Side-chain changes in a nanobody modelled against phosphoribosyl-ATP pyrophosphatase

Target, phosphoribosyl-ATP pyrophosphatase: MGERTANVEPRPVGPVLEELAATIAGRWDADPEASYTVRLLKGPEDRVLKKVCEEAVEVALASKDGDHDHVRYEAADLVYHLMVCLERQGVSLEELAGELAARFK

Starting nanobody: QVQLVESGGGLVQAGDSLRLSCAASGRTSIIIATAWFRQAPGKEREFVAAIVMDDGGTYYADSVRGRFTISKDNAKNTVNLRMNSLKSEDTAIYYCAAMVNPINDPFDEPESYSYWGQGTQVTVSS

Structure prediction before any mutation:
């Protein structure tokens, strides 16, 4: 698993997350049977909530293993599913950033 | 890494049934969905069926809906395709594929799948 994603080139955080948010939001217009993301956006709420919890556990397990690349992989899965959850709730990436920025003080 | 190995192909008569299996090994916990695609000579690879690994949701191409059934066996790390009422049009190499990236995620697009088996031949004689 770590070797599955070995040596991923670093990229700017903001633009990547903005692109991901736009990609997820664009899936509302897709055929309900067309994609995994549409299934999470339009299916029962508990489906995405379960995935968020499961991926958080996978990040924790990868961290206990001390496997850098595996932690990166599972963290990306967690961020993806969390952002799908936020999209379902109408919480924008800008709102999330505002919440975090307010806490710097 | 994920490795996929198909089995169960062969020569059958129209109207017969056949069961294909896809055995997964390696880091199988990263597989979001497993699918079967097929490719007849001179044609593009086409989607047959997919199953979502965590909850068993299934999706079928219209050409096979009602005749084929995709299922999973978690204990054996296998995904199966039961093909009933086979027709000569079903003759193809059948490929198992694994989706691990949720972002490029249409079930019926080959580009959504990162890992592929070597294929198993199904031939349906009339």

The site spans target helices bearing L20, R27, Y36, T37, R39, R47, K51, Y73, D77 and Y80, and a loop that includes A30, E33, A34 and S35. The nanobody begins with CDR1 near target Y73 and Y36, CDR2 facing the basic R39, R47 and K51, and CDR3 running along A34 to T37. Numbering is sequential along each chain and follows no antibody scheme. All structures and binding outcomes here are computed, and none is measured. Each step alters the binder and is compared with the incumbent, the best design up to that point.

Step 1 changes D to P at position 54 and G to A at position 57, both in CDR2. Predicted affinity falls. Binder D54 had formed a salt bridge with target K51, while binder G57 grazed target R39. The variant cannot be placed reliably, so its contacts are unknown. Proline removes the charge and both changes restrict the backbone, so either could be responsible.

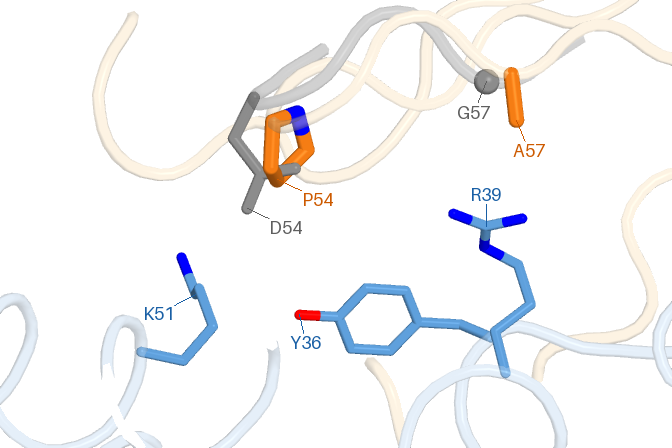
D to P at position 54 and G to A at position 57 near target Y36, R39 and K51, with old side chains gray, new ones orange and target residues blue. Only one of the repeated predictions is pictured each time, with dashes for its possible hydrogen bonds; the discussion ignores those that don't recur across predictions.

Step 2 changes P to Y at position 106 in CDR3, and predicted affinity rises sharply. The proline only brushed target A34 and S35, whereas the tyrosine lies against both and reaches R27 and A30. Its broad ring probably fills space that proline left open. Nearby, binder D105 gains a hydrogen bond to the target Y36 backbone, although binder Y59 loses one to target R39. This variant becomes the incumbent.

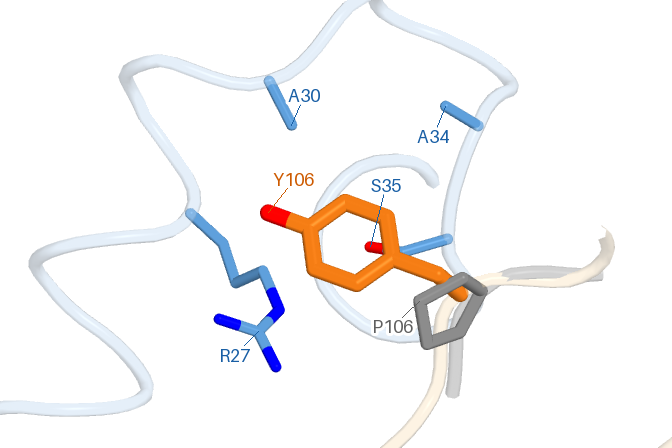
P to Y at position 106, with target R27, A30, A34 and S35.

Step 3, Y to N at position 59 in CDR2, leaves predicted affinity about the same. The tyrosine rested against target E33 and A34, and the asparagine instead hydrogen-bonds to the E33 backbone. The trade appears even, and the incumbent keeps Y59.

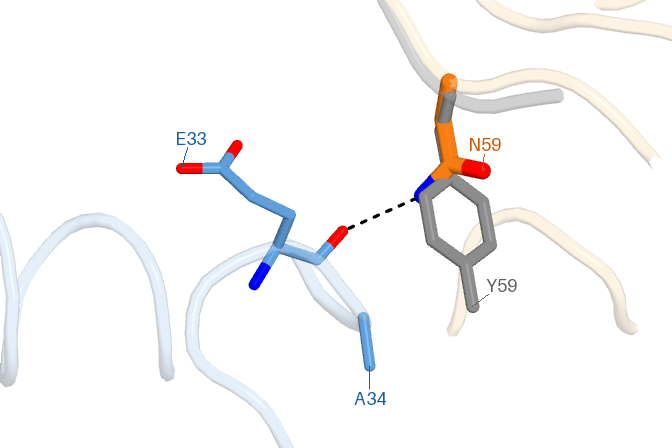
Y to N at position 59, beside target E33 and A34.

In step 4, G to K at position 57 lowers predicted affinity greatly. Like the glycine, the lysine hardly meets target R39, and it adds only a slight touch on E33. Meanwhile binder D54 loses its salt bridge to target K51, and binder Y59 leaves target A34. A long, positive side chain near this basic patch may displace CDR2. G57 stays.

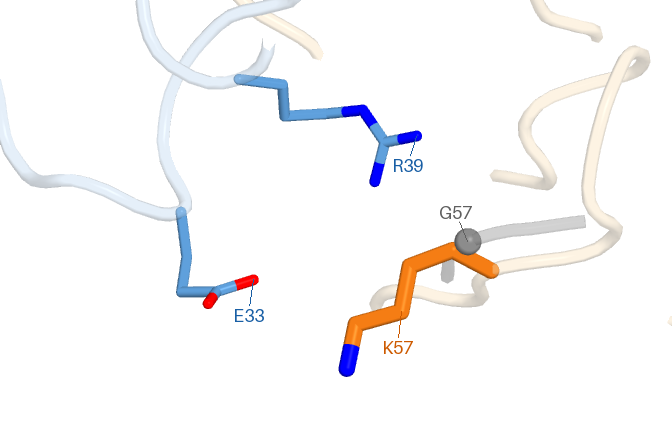
G to K at position 57, with target E33 and R39.

Step 5 combines I to L at position 32 in CDR1 with I to V at position 103 in CDR3. Predicted affinity rises. Leucine sits against target Y36 as isoleucine did, and binder V52 now joins it there. The shorter valine gives up contact with target L20 but keeps the backbone hydrogen bond to target R27. These contacts neither clearly explain the gain nor assign it to one change. Both changes are carried forward.

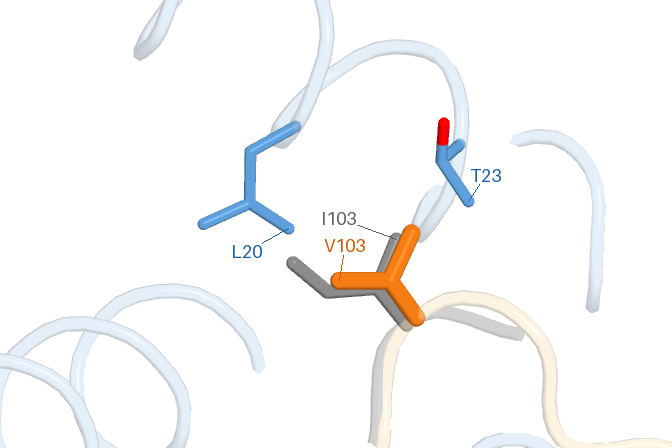
I to V at position 103, with target L20 and T23.

Step 6 makes the changes Y to R at position 59 and F to L at position 107, and predicted affinity drops steeply. Binder F107, in CDR3, had covered target E33, A34, S35, Y36 and R39. Leucine retains only A34, including the hydrogen bond between their backbones. The arginine touches target A34 but no longer E33, and the binder's salt bridge from D54 to target K51 disappears. Lost aromatic surface is a plausible cause, though the changes are not separated. Neither is kept.

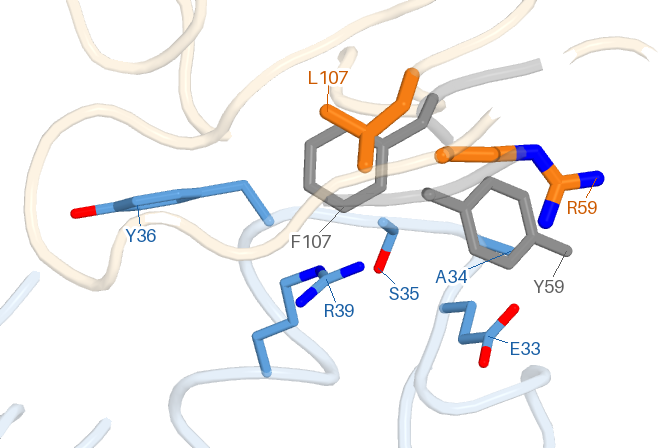
F to L at position 107 and Y to R at position 59, with target E33, A34, S35, Y36 and R39.

With N to D at position 104 in CDR3, step 7 makes little difference to predicted affinity. The asparagine was only marginally in contact with target R27, and the aspartate finds no lasting partner. A negative charge near an arginine seems to offer little unless the two actually pair. The incumbent stands.

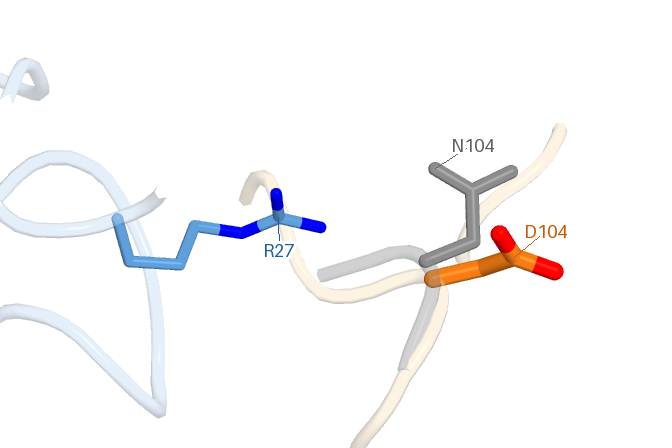
N to D at position 104, near target R27.

Step 8 changes I to R at position 30 in CDR1 and P to Q at position 102 in CDR3. Predicted affinity rises. The arginine leans on target Y73, as the isoleucine did. The glutamine preserves the proline's contact with target Y36 and Y80, and exchanges a backbone hydrogen bond to T37 for a hydrogen bond to D77. Binder D54 also gains a hydrogen bond to target Y36, while binder D105 loses one to target S35. An amide suits a spot where aromatic rings border a carboxylate, but its share of the gain is not isolated. The new incumbent carries both changes.

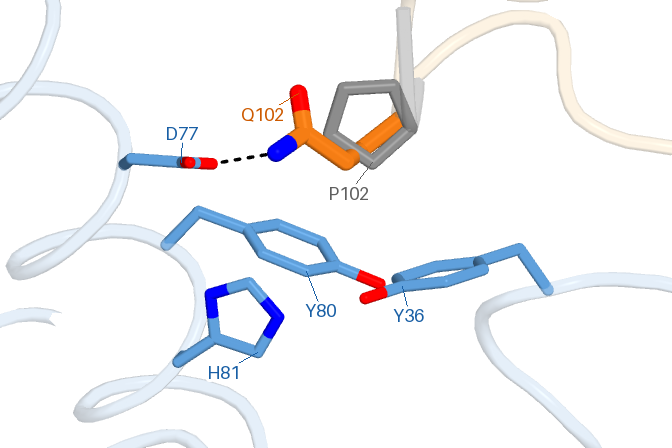
P to Q at position 102, among target Y36, D77, Y80 and H81.

Step 9 changes V to L at position 100 in CDR3, and predicted affinity holds level. The valine skimmed target Y73, and the leucine makes no persistent contact, so its extra bulk apparently goes unused. Binder Q102 picks up a backbone hydrogen bond to target T37 without evident benefit. V100 is retained.

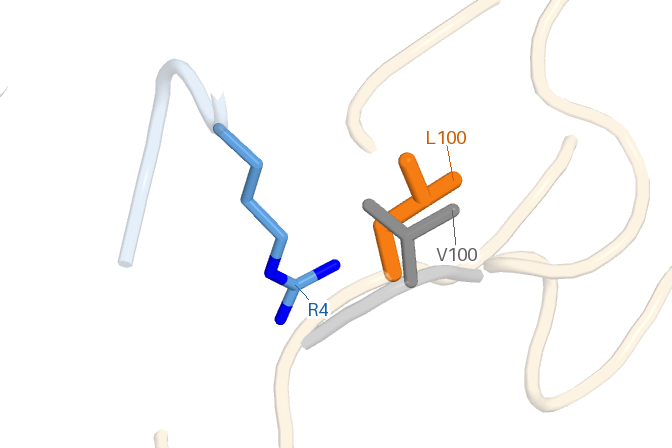
V to L at position 100, with target R4.

In step 10, Y to S at position 59 accompanies V to L at position 100, and predicted affinity falls. Serine trades the ring's contact with target E33 and A34 for a hydrogen bond to the E33 backbone, while leucine just grazes target Y73. Binder R65 gains a salt bridge to target E33, but binder D54 loses its bond to target Y36 and binder Y106 slips off target A30. Since the leucine alone was neutral, serine is the likelier cause. Asparagine made the same backbone bond at no cost in step 3, so serine may simply be too small. The pair is dropped.

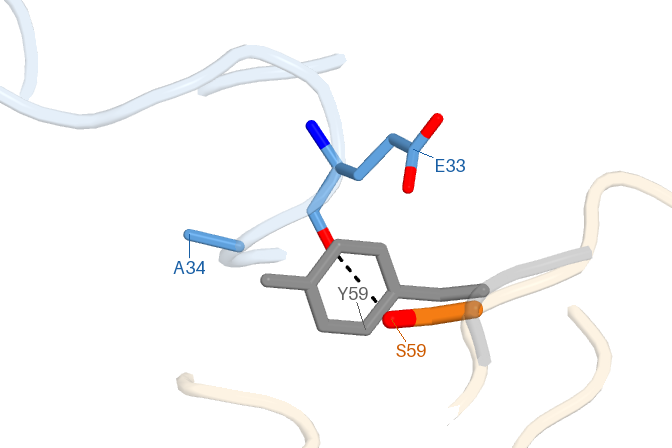
Y to S at position 59, beside target E33 and A34.

Step 11 pairs L to R at position 32 with D to T at position 105. The fall in predicted affinity is large. The arginine stays against target Y36, reaches Y80 and forms a salt bridge with D77. In CDR3, threonine keeps the aspartate's hydrogen bonds to target Y36 and T37 and adds one to S35, but cannot replace its salt bridge to target R27. Binder V52 and D54 also lose hold of target Y36. The missing charge at 105 or crowding by the arginine could each account for the result, and neither change is adopted.

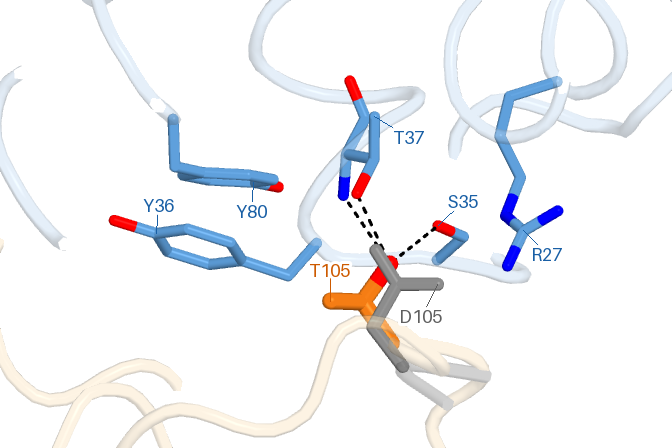
D to T at position 105, with target R27, S35, Y36, T37 and Y80.

Step 12 changes L to I at position 32 and V to L at position 100, with no appreciable shift in predicted affinity. Isoleucine takes over the contact with target Y36, and the leucine at 100 loses the valine's faint touch on target Y73. The incumbent remains.

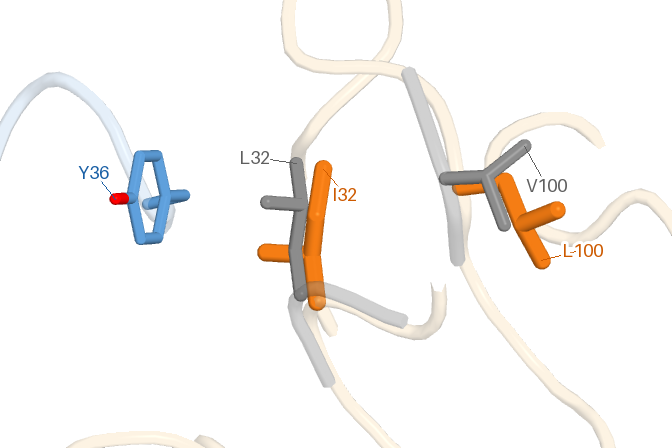
L to I at position 32 and V to L at position 100, with target Y36.

Step 13 makes the change L to I at position 32 alone. Predicted affinity is essentially unchanged. Either isomer offers target Y36 a similar nonpolar surface, and L32 stays. This suggests that the gain in step 5 owed more to valine at 103, although the surrounding design has since changed.

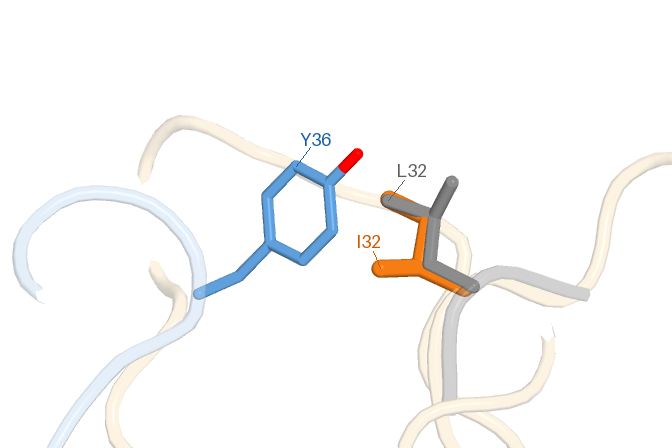
L to I at position 32, beside target Y36.

Step 14 changes Q to P at position 102 and V to I at position 103, and predicted affinity declines. Proline still contacts target Y36 and Y80 and regains the backbone bond to T37, but the hydrogen bond to D77 is gone. Isoleucine reaches target L20 again, and binder D54 loses its bond to target Y36. The result supports Q102 and V103 as a pair without ranking them, and both stay.

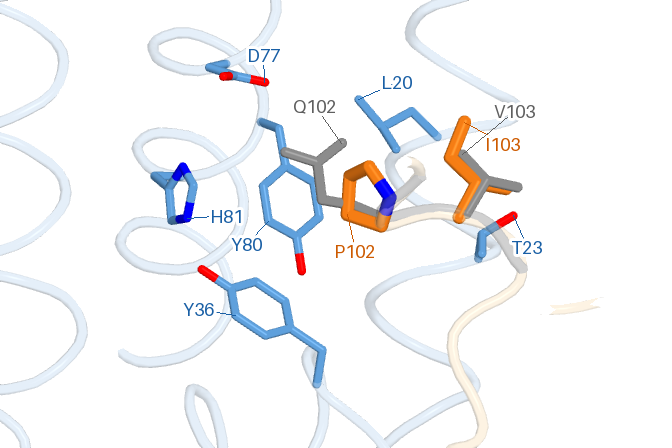
Q to P at position 102 and V to I at position 103, with target L20, T23, Y36, D77, Y80 and H81.

Step 15 changes D to Q at position 54 and F to S at position 107. Predicted affinity falls a long way, and the model finds no dependable arrangement for the complex. Glutamine lacks the charge that paired with target K51, and serine lacks the ring that spanned target E33 to Y36 and R39. Either loss could unsettle the interface, so the incumbent is kept.

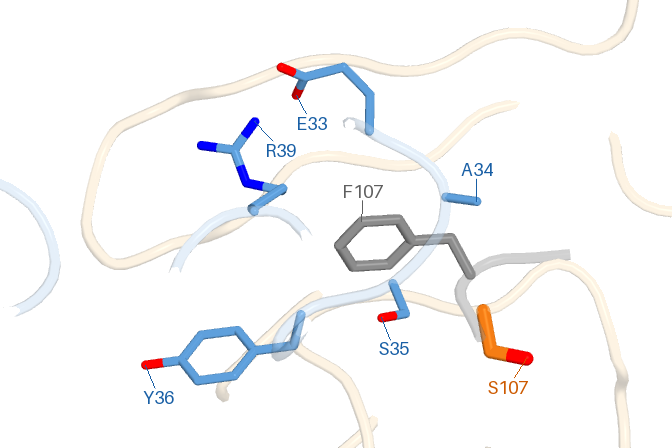
F to S at position 107, with the variant laid onto the incumbent's pose beside target E33, A34, S35, Y36 and R39.

Step 16 brings D to E at position 55 in CDR2 and Q to N at position 102, and predicted affinity scarcely moves. Glutamate maintains the salt bridges to target R39 and R47. Asparagine still contacts target Y36 and Y80 and hydrogen-bonds to D77, adding a backbone bond to T37. Binder D54 gains a salt bridge to target R47 and loses its bond to Y36. Chemical type appears to matter more than length here. Neither change is taken up.

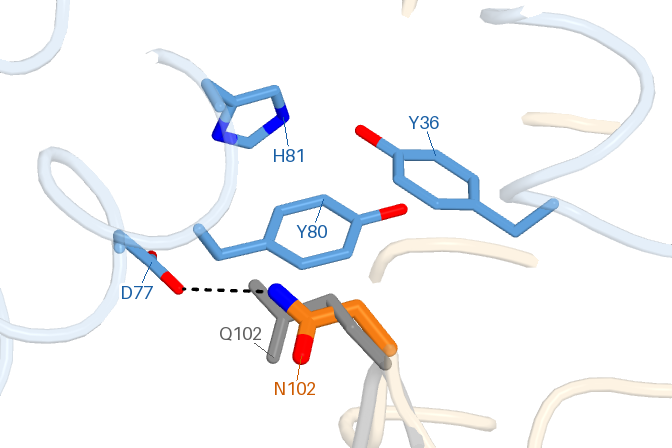
Q to N at position 102, among target Y36, D77, Y80 and H81.

The best design overall is the one from step 8, which differs from the start by R30, L32, Q102, V103 and Y106. Its predicted affinity is far higher than that of the starting nanobody, and its interface is modelled with confidence.

Final nanobody: QVQLVESGGGLVQAGDSLRLSCAASGRTSRILATAWFRQAPGKEREFVAAIVMDDGGTYYADSVRGRFTISKDNAKNTVNLRMNSLKSEDTAIYYCAAMVNQVNDYFDEPESYSYWGQGTQVTVSS

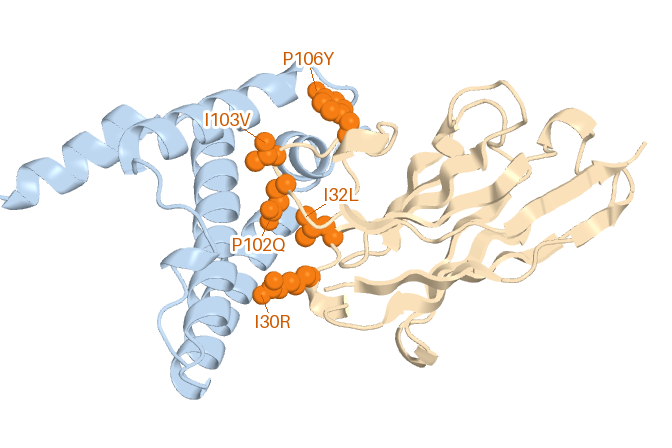
The whole final complex, with the target pale blue, the binder pale orange and the side chains that differ from the start as orange spheres.

The predictions favor a binder whose CDR3 covers the target surface from R27 to Y36 with aromatic rings. Tyrosine at 106 gives the clearest single gain, and both variants lacking F107 fare much worse, though each carries another change. They also favor acidic side chains facing the target's basic residues: binder D105 at R27, binder D54 at K51, and aspartate or glutamate at 55 for R39 and R47. Around target Y36, Y80 and D77, the preferred combination is an amide at binder position 102, valine at 103, and leucine or isoleucine at 32.

Position 59 accepts tyrosine or asparagine, the changes tried at 100 and 104 add nothing, and the separate value of binder R30 is unknown. The predictions argue against replacing glycine at 57, especially with lysine. With less certainty, because the changes came in pairs, they also disfavor removing the acids at 54 and 105, shrinking the side chain at 107, serine or arginine at 59, and arginine at 32.